The target is a bacterial class I SAM-dependent methyltransferase, with the sequence: MSASPDNYRASYDRVAAEYARQFYDEMARKPFDRLMLDWLAARVADTGTICDMGCGPGQIARYLHDQGAAVGGIDFSGAMVQEAQRLHPTIPFQQGDMLALTGVASASFAGIAAFYSIIHIPRPRVVQALNELRRILLPGGALLLTFHIGTGIRQMAEWYGQPVDLDFLFFEREEMKGYLGAAGFMLDEVIERDPYVGVEVETRRAYIFGHKPADPVTEPGSLEDSDDTSG

The starting binder was a nanobody of 118 residues: QVQLVESGGGLVQPGGSLRLSCVDSRSSSNVVVMNWYRQAPGKERELVAALNSFGLTVYADSVKGRFTISRDNAKNTVYLQMRDLKPEDTAVYYCNLIERNSRGDDPWGQGTQVTVSS

Predicted starting complex, target first:
């Protein structure tokens, strides 16, 4: 059975300080990731804020902020949020559950960077998580989703000398395209790369750009109960 | 009006070289990312190389060390220098420029065919 949400949170809480030290300079060593984030930022431009979903200690949010983007971060681990706030005090961070972002209003963000944050979501709940990401996006808002390519699950019981209970899920590209479609995203680009040897865990990586459709063109006599397009 | 015009393709033998050019007739200064894509018959389009406005470059694994992306701002031109060409490089090559506030609506041109054949 996959790890429970409480075990996942507790695992990341235990490793947050060391994770922050290990990943502080991550973006400097990953030019592909920097360019993909530049691409996301260009799509969002001045239309609103980018959410770093699953932000950890905030290194991706920091990169986007340094490039001039309006950015905030959300992480399930309170300890990660504390590290992010300590390291990057001018960027807003908050605790939140990707499966139920109850503290985040609909249509709050112009873009989402979800870097390896879906990899702890059990397959039966992936569409639920993606529905929450779609909900918090503005109409036309952009998503950049990244994950490890494969079919298996990697269980981790120790990390940085701490006991953890983490499942790291791998997804095939067509599998994730299916989940995104089921969650109502339009797909824009699918890009893959090999790992940076000696820099990161040696897994093949996927990057999917998608967007939330604009609401005003939905339908003239829709199946929905109400028509809020009058104004 | 075609916004991007690719040229420089052709038929070459394995091990040969080509330089592709992409001219942006719009003369826009808001470009953030410049991409080269390719699409081989029966395959999905794939990113080959990308360049940001500060000179950062990235490449697909299959072309690293053989291809170089560059730009000439005075000519509004992005180049793809291809060396040591292989039959698997055979594809139509497309240029794409990402501007600030772009929603991904840019039209694609005809592309330029590269054929590597012995």
């Amino acid at each position: 059975m996959s790890a429970s949400p409480d075990n996942y949170r507790a695992s990341y809480d235990r490793v947050a300080a060391e994770y922050a030290r290990q990943f502080y300079d991550e973006m400097a060593r990953k030019p592909f990731d920097r360019l993909m984030l530049d691409w996301l930022a260009a799509r969002v431009a001045d239309t609103g804020t980018i959410c770093d979903m699953g932000c950890g200690p905030g290194q991706i949010a920091r990169y986007l902020h340094d490039q001039g983007a309006a950015v905030g971060g959300i992480d399930f681990s309170g300890a990660m949020v504390q590290e992010a706030q300590r390291l990057h005090p001018t960027i807003p961070f908050q605790q939140g559950d990707m499966l139920a972002l109850t503290g985040v209003a609909s249509a709050s963000f112009a873009g989402i960077a979800a870097f390896y944050s879906i990899i702890h979501i059990p397959r039966p709940r992936v569409v639920q998580a993606l529905n929450e990401l779609r909900r918090i996006l503005l109409p036309g808002g952009a998503l950049l989703l990244t994950f490890h390519i494969g079919t298996g699950i990697r269980q981790m019981a120790e990390w940085y000398g701490q006991p953890v209970d983490l499942d790291f899920l791998f997804f095939e590209r067509e599998e994730m395209k299916g989940y995104l479609g089921a969650a109502g995203f339009m797909l824009d680009e699918v890009i893959e790369r090999d790992p940076y040897v000696g820099v990161e865990v040696e897994t093949r990586r996927a990057y999917i750009f998608g967007h939330k459709p604009a609401d005003p063109v939905t339908e003239p006599g829709s199946l929905e109960d109400s028509d809020d397009t009058s104004g | 009006q075609v916004q991007l015009v690719e040229s420089g393709g052709g038929l070459v033998q394995p091990g040969g070289s080509l330089r592709l050019s992409c001219v942006d007739s719009r003369s826009s200064s808001n470009v953030v990312v410049m991409n080269w894509y390719r699409q081989a018959p029966g395959k999905e389009r794939e990113l080959v190389a990308a360049l940001n406005s500060f000179g950062l470059t990235v490449y697909a694994d299959s072309v690293k060390g053989r291809f170089t992306i560059s730009r000439d701002n005075a000519k509004n031109t992005v180049y793809l220098q291809m060396r040591d060409l292989k039959p698997e490089d055979t594809a139509v090559y497309y240029c794409n420029l990402i501007e600030r506030n772009s929603r991904g609506d840019d039209p694609w041109g005809q592309g330029t065919q590269v054929t590597v054949s012995s």

The site centered on a helical surface of the target bearing Pro31, Phe32, Leu35, Asp38, Trp39 and Ala42, which the nanobody covered with its three CDR loops. Its framework reached neighboring target residues, including Arg173, Glu189, Ile191 and Arg204. Residues are numbered sequentially along each chain, without an antibody numbering scheme. All structures and binding outcomes here were computed, not measured.

## Step 1: Positions 33, 54 and 105

Once Val33Ile/Phe54Tyr/Asp105Asn was in the sequence, predicted affinity was much higher, and this variant became the current lead. In CDR1, Ile33 retained valine's contacts with target Leu35, Asp38 and Trp39 while supplying an extra carbon. In CDR2, Phe54 had only grazed target Gln67, whereas the Tyr54 hydroxyl hydrogen-bonded to target Asp38 and Tyr63. Position 105 made no steady contact either way. Binder Leu56 and Arg100 also gained packing against target Leu35 and Ala45, respectively. No single mutation could be credited.

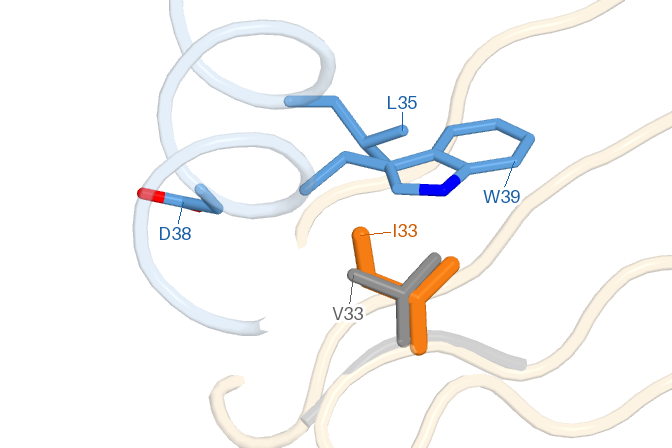
Val33Ile beside target Leu35, Asp38 and Trp39, with the old side chain gray, the new one orange and target residues blue. These views use one predicted model apiece and draw its polar contacts as dashes; the text goes by what most predictions agree on, which may be fewer bonds.

## Step 2: Position 101

Predicted affinity after Asn101Gly stood above that of the current lead, and the mutation was carried forward. This CDR3 residue gave up packing against target Ala45 but kept its backbone hydrogen bond to target Ala42. Glycine's flexibility may have accommodated that bond with less strain.

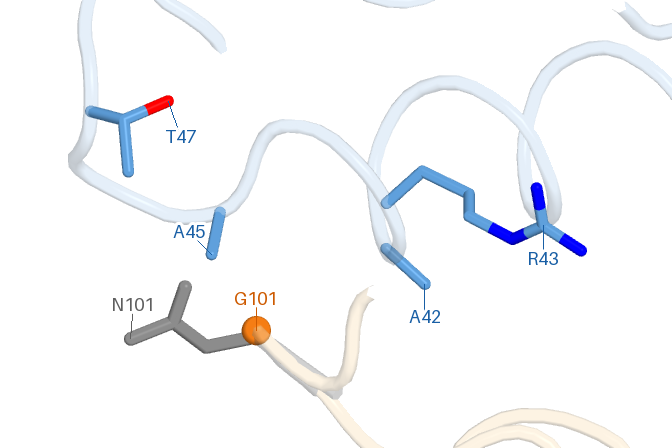
Asn101Gly with target Ala42, Arg43, Ala45 and Thr47.

## Step 3: Valine at position 54

Tyr54Val moved predicted binding in neither direction, and the current lead was retained. In the lead's model, Tyr54 now only brushed target Gln67, without the hydrogen bonds of step 1. Valine made no steady contact, so apparently little was lost.

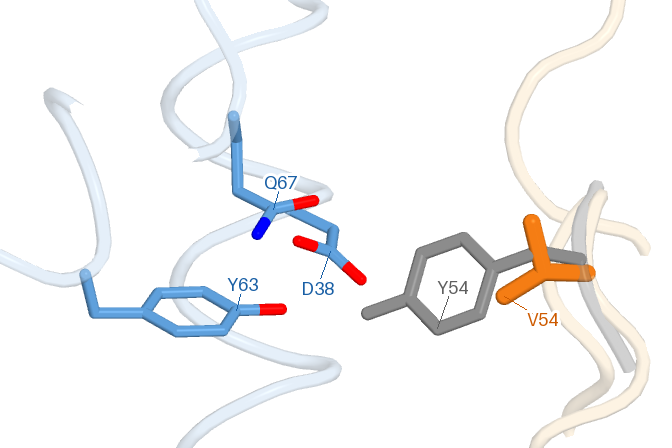
Tyr54Val with target Asp38, Tyr63 and Gln67.

## Step 4: Arginine at position 54

With Tyr54Arg, the nanobody was predicted to bind about equally well, so the current lead stayed. Where tyrosine had scarcely reached the target, arginine formed a salt bridge with target Asp38 and a hydrogen bond to Gln67. Binder Tyr37, however, lost its packing against target Glu189. That loss, or the cost of removing water from charged groups, may have offset the new bonds.

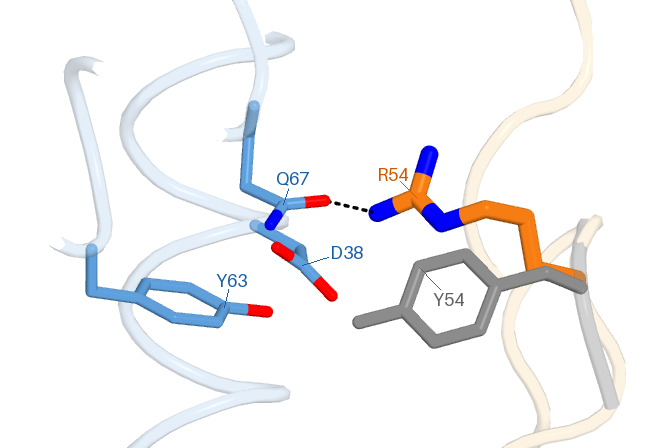
Tyr54Arg with target Asp38, Tyr63 and Gln67.

## Step 5: Positions 54 and 58

Once Tyr54Val/Val58Ser was introduced, computed affinity was far lower, and the pair was discarded. Val58 in CDR2 had rested against target Phe32 and Leu35, which the small, polar serine only skimmed. Despite some new packing elsewhere, binder Ile33, Asn35 and Tyr37 lost theirs against target Leu35, Trp39 and Glu189, respectively. Because Tyr54Val alone had been neutral, removing the hydrophobic side chain at 58 was the likely cause.

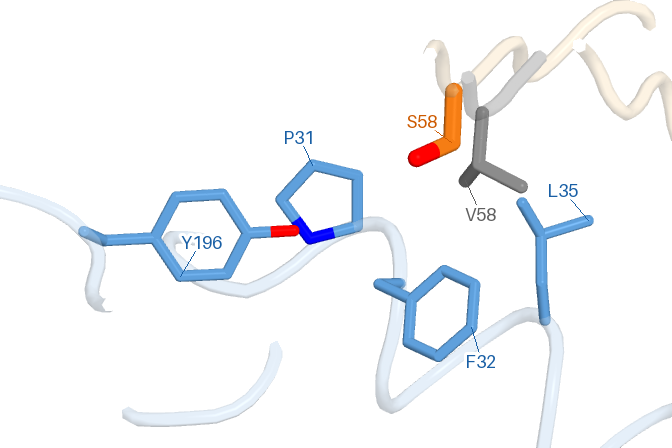
Val58Ser with target Pro31, Phe32, Leu35 and Tyr196.

## Step 6: Positions 54, 59 and 98

Modelled affinity after Tyr54Trp/Tyr59Ile/Ile98Ser stood far below that of the current lead, which was kept. The variant could not be placed reliably on the target. Both tyrosines had been peripheral, whereas Ile98 in CDR3 had lain against target Trp39. Losing that nonpolar contact is a plausible explanation, although the three effects were not separated.

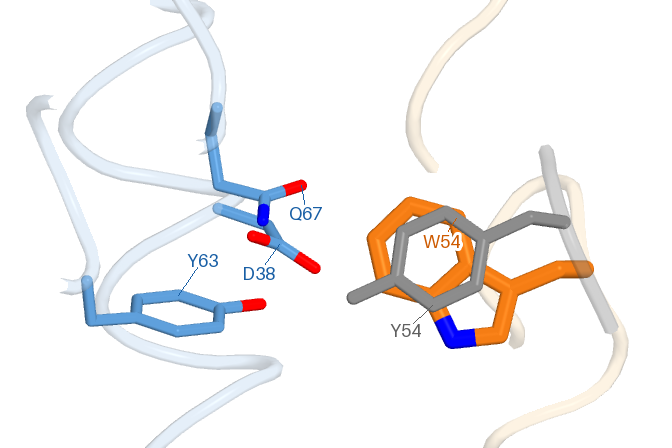
Tyr54Trp with target Asp38, Tyr63 and Gln67.

## Step 7: Positions 54 and 103

Tyr54Ser/Arg103Tyr produced no clear shift in predicted binding and was not adopted. Arg103 in CDR3 had hydrogen-bonded to target Thr47 and the Gly140 backbone. Tyrosine instead lay against target Arg43, Asp188 and His211, hydrogen-bonding to the last two. Ser54 had no steady partner, and binder Ile33 lost its packing against target Asp38. The gains and losses seem to have balanced.

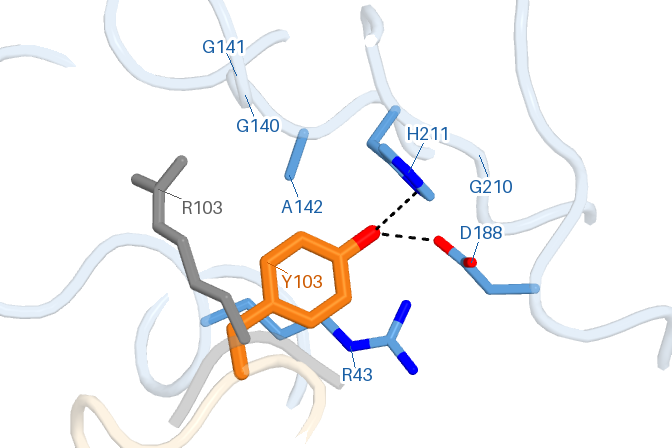
Arg103Tyr with target residues including Arg43, Gly140, Asp188 and His211.

## Step 8: Positions 51 and 54

With Leu51Ile/Tyr54Arg, the nanobody was expected to bind better, and this variant became the current lead. Before and after, binder residue 51 only grazed target Leu35, and residue 54 only grazed target Gln67, so the contacts did not explain the gain. Since Tyr54Arg alone had been neutral, Ile51 probably contributed, by itself or together with arginine, perhaps by shaping CDR2.

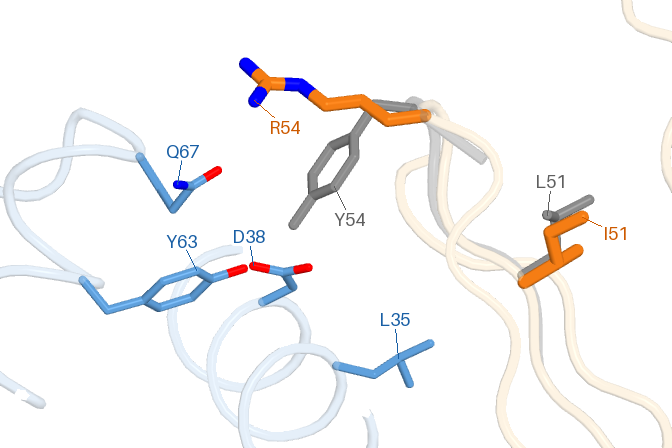
Leu51Ile/Tyr54Arg with target Leu35, Asp38, Tyr63 and Gln67.

## Step 9: Positions 50 and 103

Once Ala50Leu/Arg103Asp was in place, predicted affinity was much lower, and the pair was rejected. Ala50 in CDR2 had sat against target Leu35. Leucine also reached target Met36 and Trp39, but binder Asn35 lost its contact with that tryptophan, suggesting crowding. Arg103 had only a marginal contact with target Thr47 in this lead, and aspartate had no steady one, although the charge reversal could also have mattered.

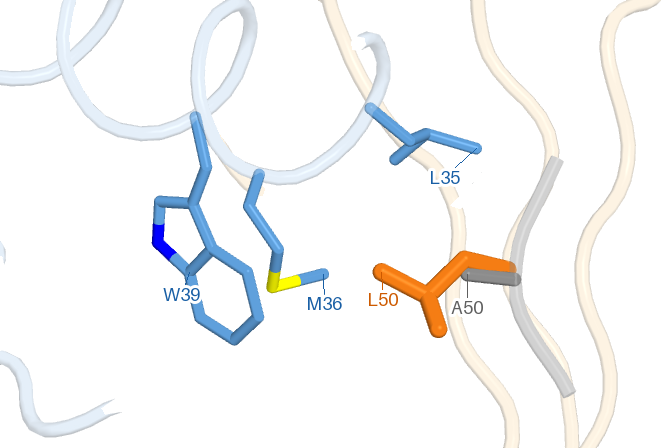
Ala50Leu with target Leu35, Met36 and Trp39.

## Step 10: Positions 35 and 56

Computed affinity after Asn35Val/Leu56Ile stood below that of the current lead, which remained in place. Binder Val35 still met target Trp39, as asparagine had. Ile56 kept leucine's contacts with target Pro31 and Leu35 but lost Arg34. Altered branching at 56 or the missing amide at 35 may have been responsible. New bonds from binder Arg54 to target Asp38 and Tyr63 did not compensate.

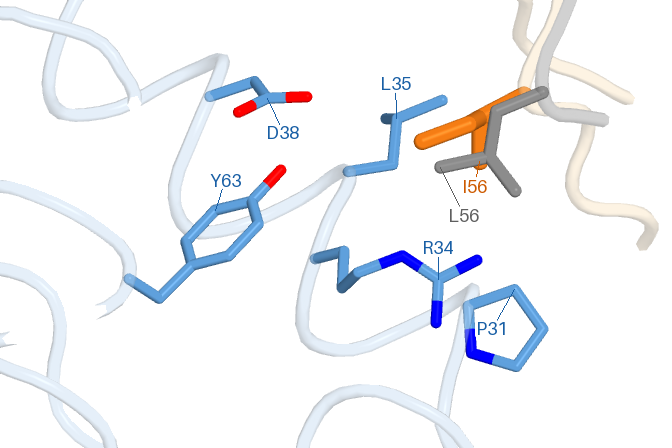
Leu56Ile with target Pro31, Arg34, Leu35, Asp38 and Tyr63.

## Step 11: Positions 98, 99 and 100

Ile98Val/Glu99Arg/Arg100Asn moved predicted binding downward and was set aside. Arg100 had lain against target Ala45 and formed a salt bridge with Asp46, whereas the shorter, neutral asparagine made only glancing contacts. Val98 still met target Trp39, residue 99 remained marginal, and binder Asn105 gained a hydrogen bond to target Arg43. The lost salt bridge is a reasonable suspect, though it was not tested alone.

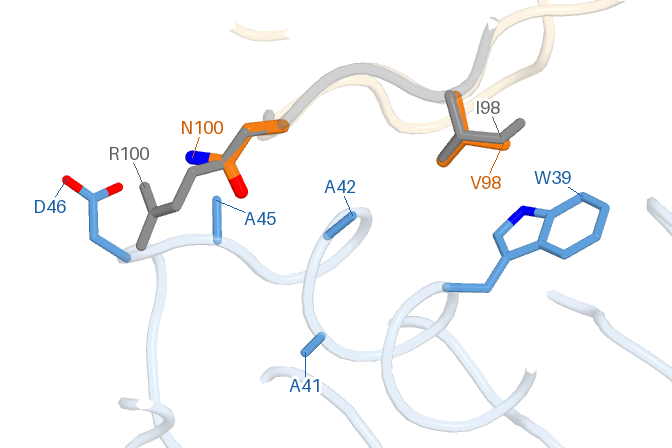
Ile98Val/Arg100Asn with target Trp39, Ala41, Ala42, Ala45 and Asp46.

## Step 12: Positions 33, 58 and 103

With Ile33Asp/Val58Gln/Arg103Glu, the nanobody was predicted to bind far worse, and the current lead was kept. No dependable model of the complex emerged. In the earlier arrangement, Asp33 would have replaced nonpolar packing with a negative charge beside target Asp38, and Gln58 would have brought a polar amide to target Phe32 and Leu35. Either mismatch could have hurt, as could the charge reversal at 103.

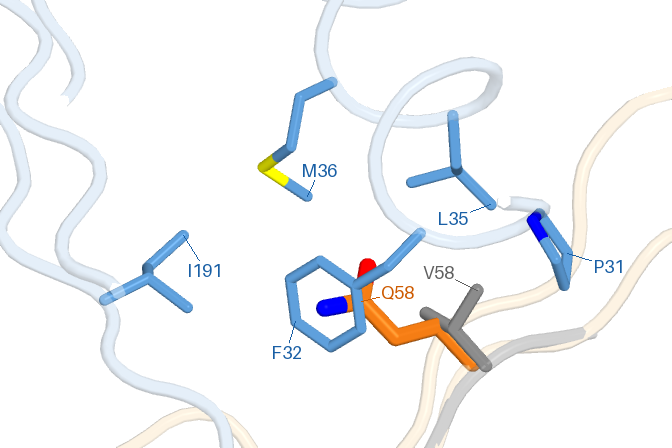
Val58Gln, overlaid on the earlier design's pose, with target Pro31, Phe32, Leu35, Met36 and Ile191.

## Step 13: Positions 50 and 51

Once Ala50Trp/Ile51Val was in the sequence, expected affinity was far lower, and the pair was dropped. Again the binding geometry was uncertain. Ile51 had scarcely met target Leu35, whereas Ala50 had fitted directly against it. Tryptophan probably needed more room than this spot offered, in keeping with step 9, although Val51 may have contributed.

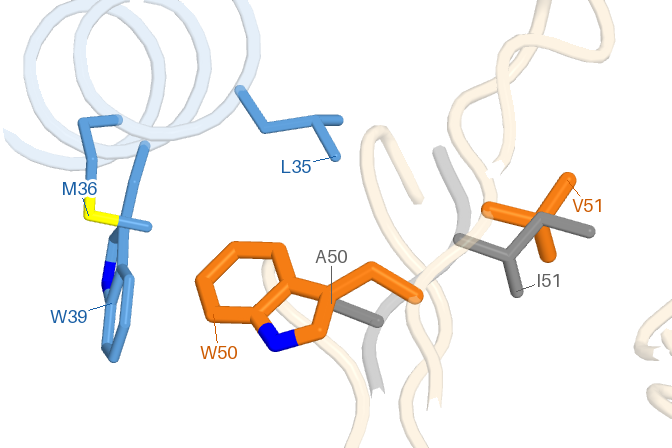
Ala50Trp/Ile51Val with target Leu35, Met36 and Trp39.

## Step 14: Positions 59 and 100

Predicted affinity after Tyr59Arg/Arg100Asn stood far below that of the current lead, so neither mutation was kept. The nanobody adopted a different pose. Its residue 59 shifted from a faint contact with target Phe32 to one with Ala42, while residue 100 left target Ala45 and Asp46 and hydrogen-bonded to the Glu192 backbone. Both variants containing Arg100Asn had now lost ground, which suggested, without proving, that the arginine helped anchor CDR3.

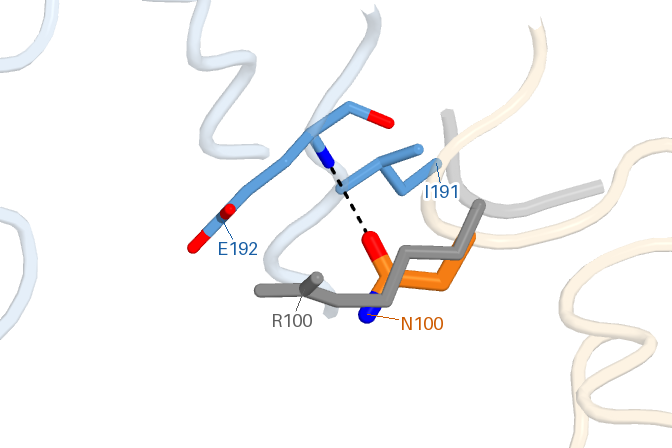
Arg100Asn near target Ile191 and Glu192, with the old binder overlaid on the new pose.

## Step 15: Positions 50 and 52

Ala50Val/Asn52Arg sent modelled binding sharply downward, leaving the current lead unchanged. Val50 still met target Leu35. Asn52 had hydrogen-bonded to target Asp38, and arginine formed a salt bridge there plus a hydrogen bond to target Tyr63. However, binder Leu56 and Asp61 lost packing against target Arg34 and Arg193, respectively. The two larger side chains may have kept the surrounding surfaces from seating closely.

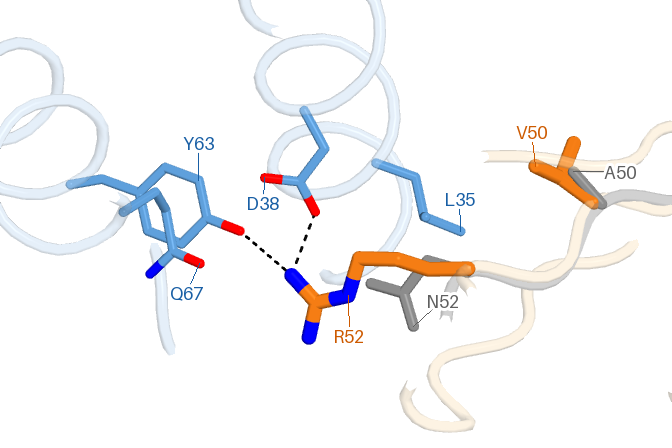
Ala50Val/Asn52Arg with target Leu35, Asp38, Tyr63 and Gln67.

## The resulting design

The best design was the lead from step 8, which carried Val33Ile/Leu51Ile/Phe54Arg/Asn101Gly/Asp105Asn. It had a confidently modelled interface and was predicted to bind far better than the starting nanobody.

Its sequence was: QVQLVESGGGLVQPGGSLRLSCVDSRSSSNVVIMNWYRQAPGKERELVAAINSRGLTVYADSVKGRFTISRDNAKNTVYLQMRDLKPEDTAVYYCNLIERGSRGNDPWGQGTQVTVSS

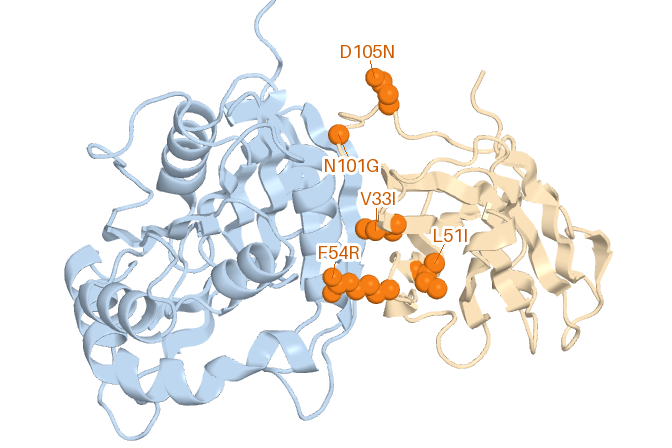
The final complex, with the target pale blue, the binder pale orange and side chains differing from the start as orange spheres.

The predictions favor a binder that covers the target's Phe32, Leu35 and Trp39 patch with closely fitting aliphatic side chains: isoleucine at 33 and 98, leucine at 56, valine at 58 and a small alanine at 50. They also favor glycine at 101, where the backbone makes the bond, and isoleucine at 51, at least alongside Arg54.

Around this core, the best model kept binder Asn35 against target Trp39, Asn52 bonded to target Asp38, and a positive Arg100 opposite target Asp46. Framework Tyr37, Glu44 and Asp61 paired with target Glu189, Arg173 and Arg204, respectively, but were never varied. Binder position 54 accepted diverse side chains, and 103 tolerated tyrosine.

The predictions argue against added bulk at 50, polar replacements at 33, 58 or 98, and removal of Arg100. Of these warnings, only the one for position 58 rests on a comparison that separated the mutation from its partner. Extra hydrogen bonds and salt bridges did not improve predicted binding when established packing was lost along with them.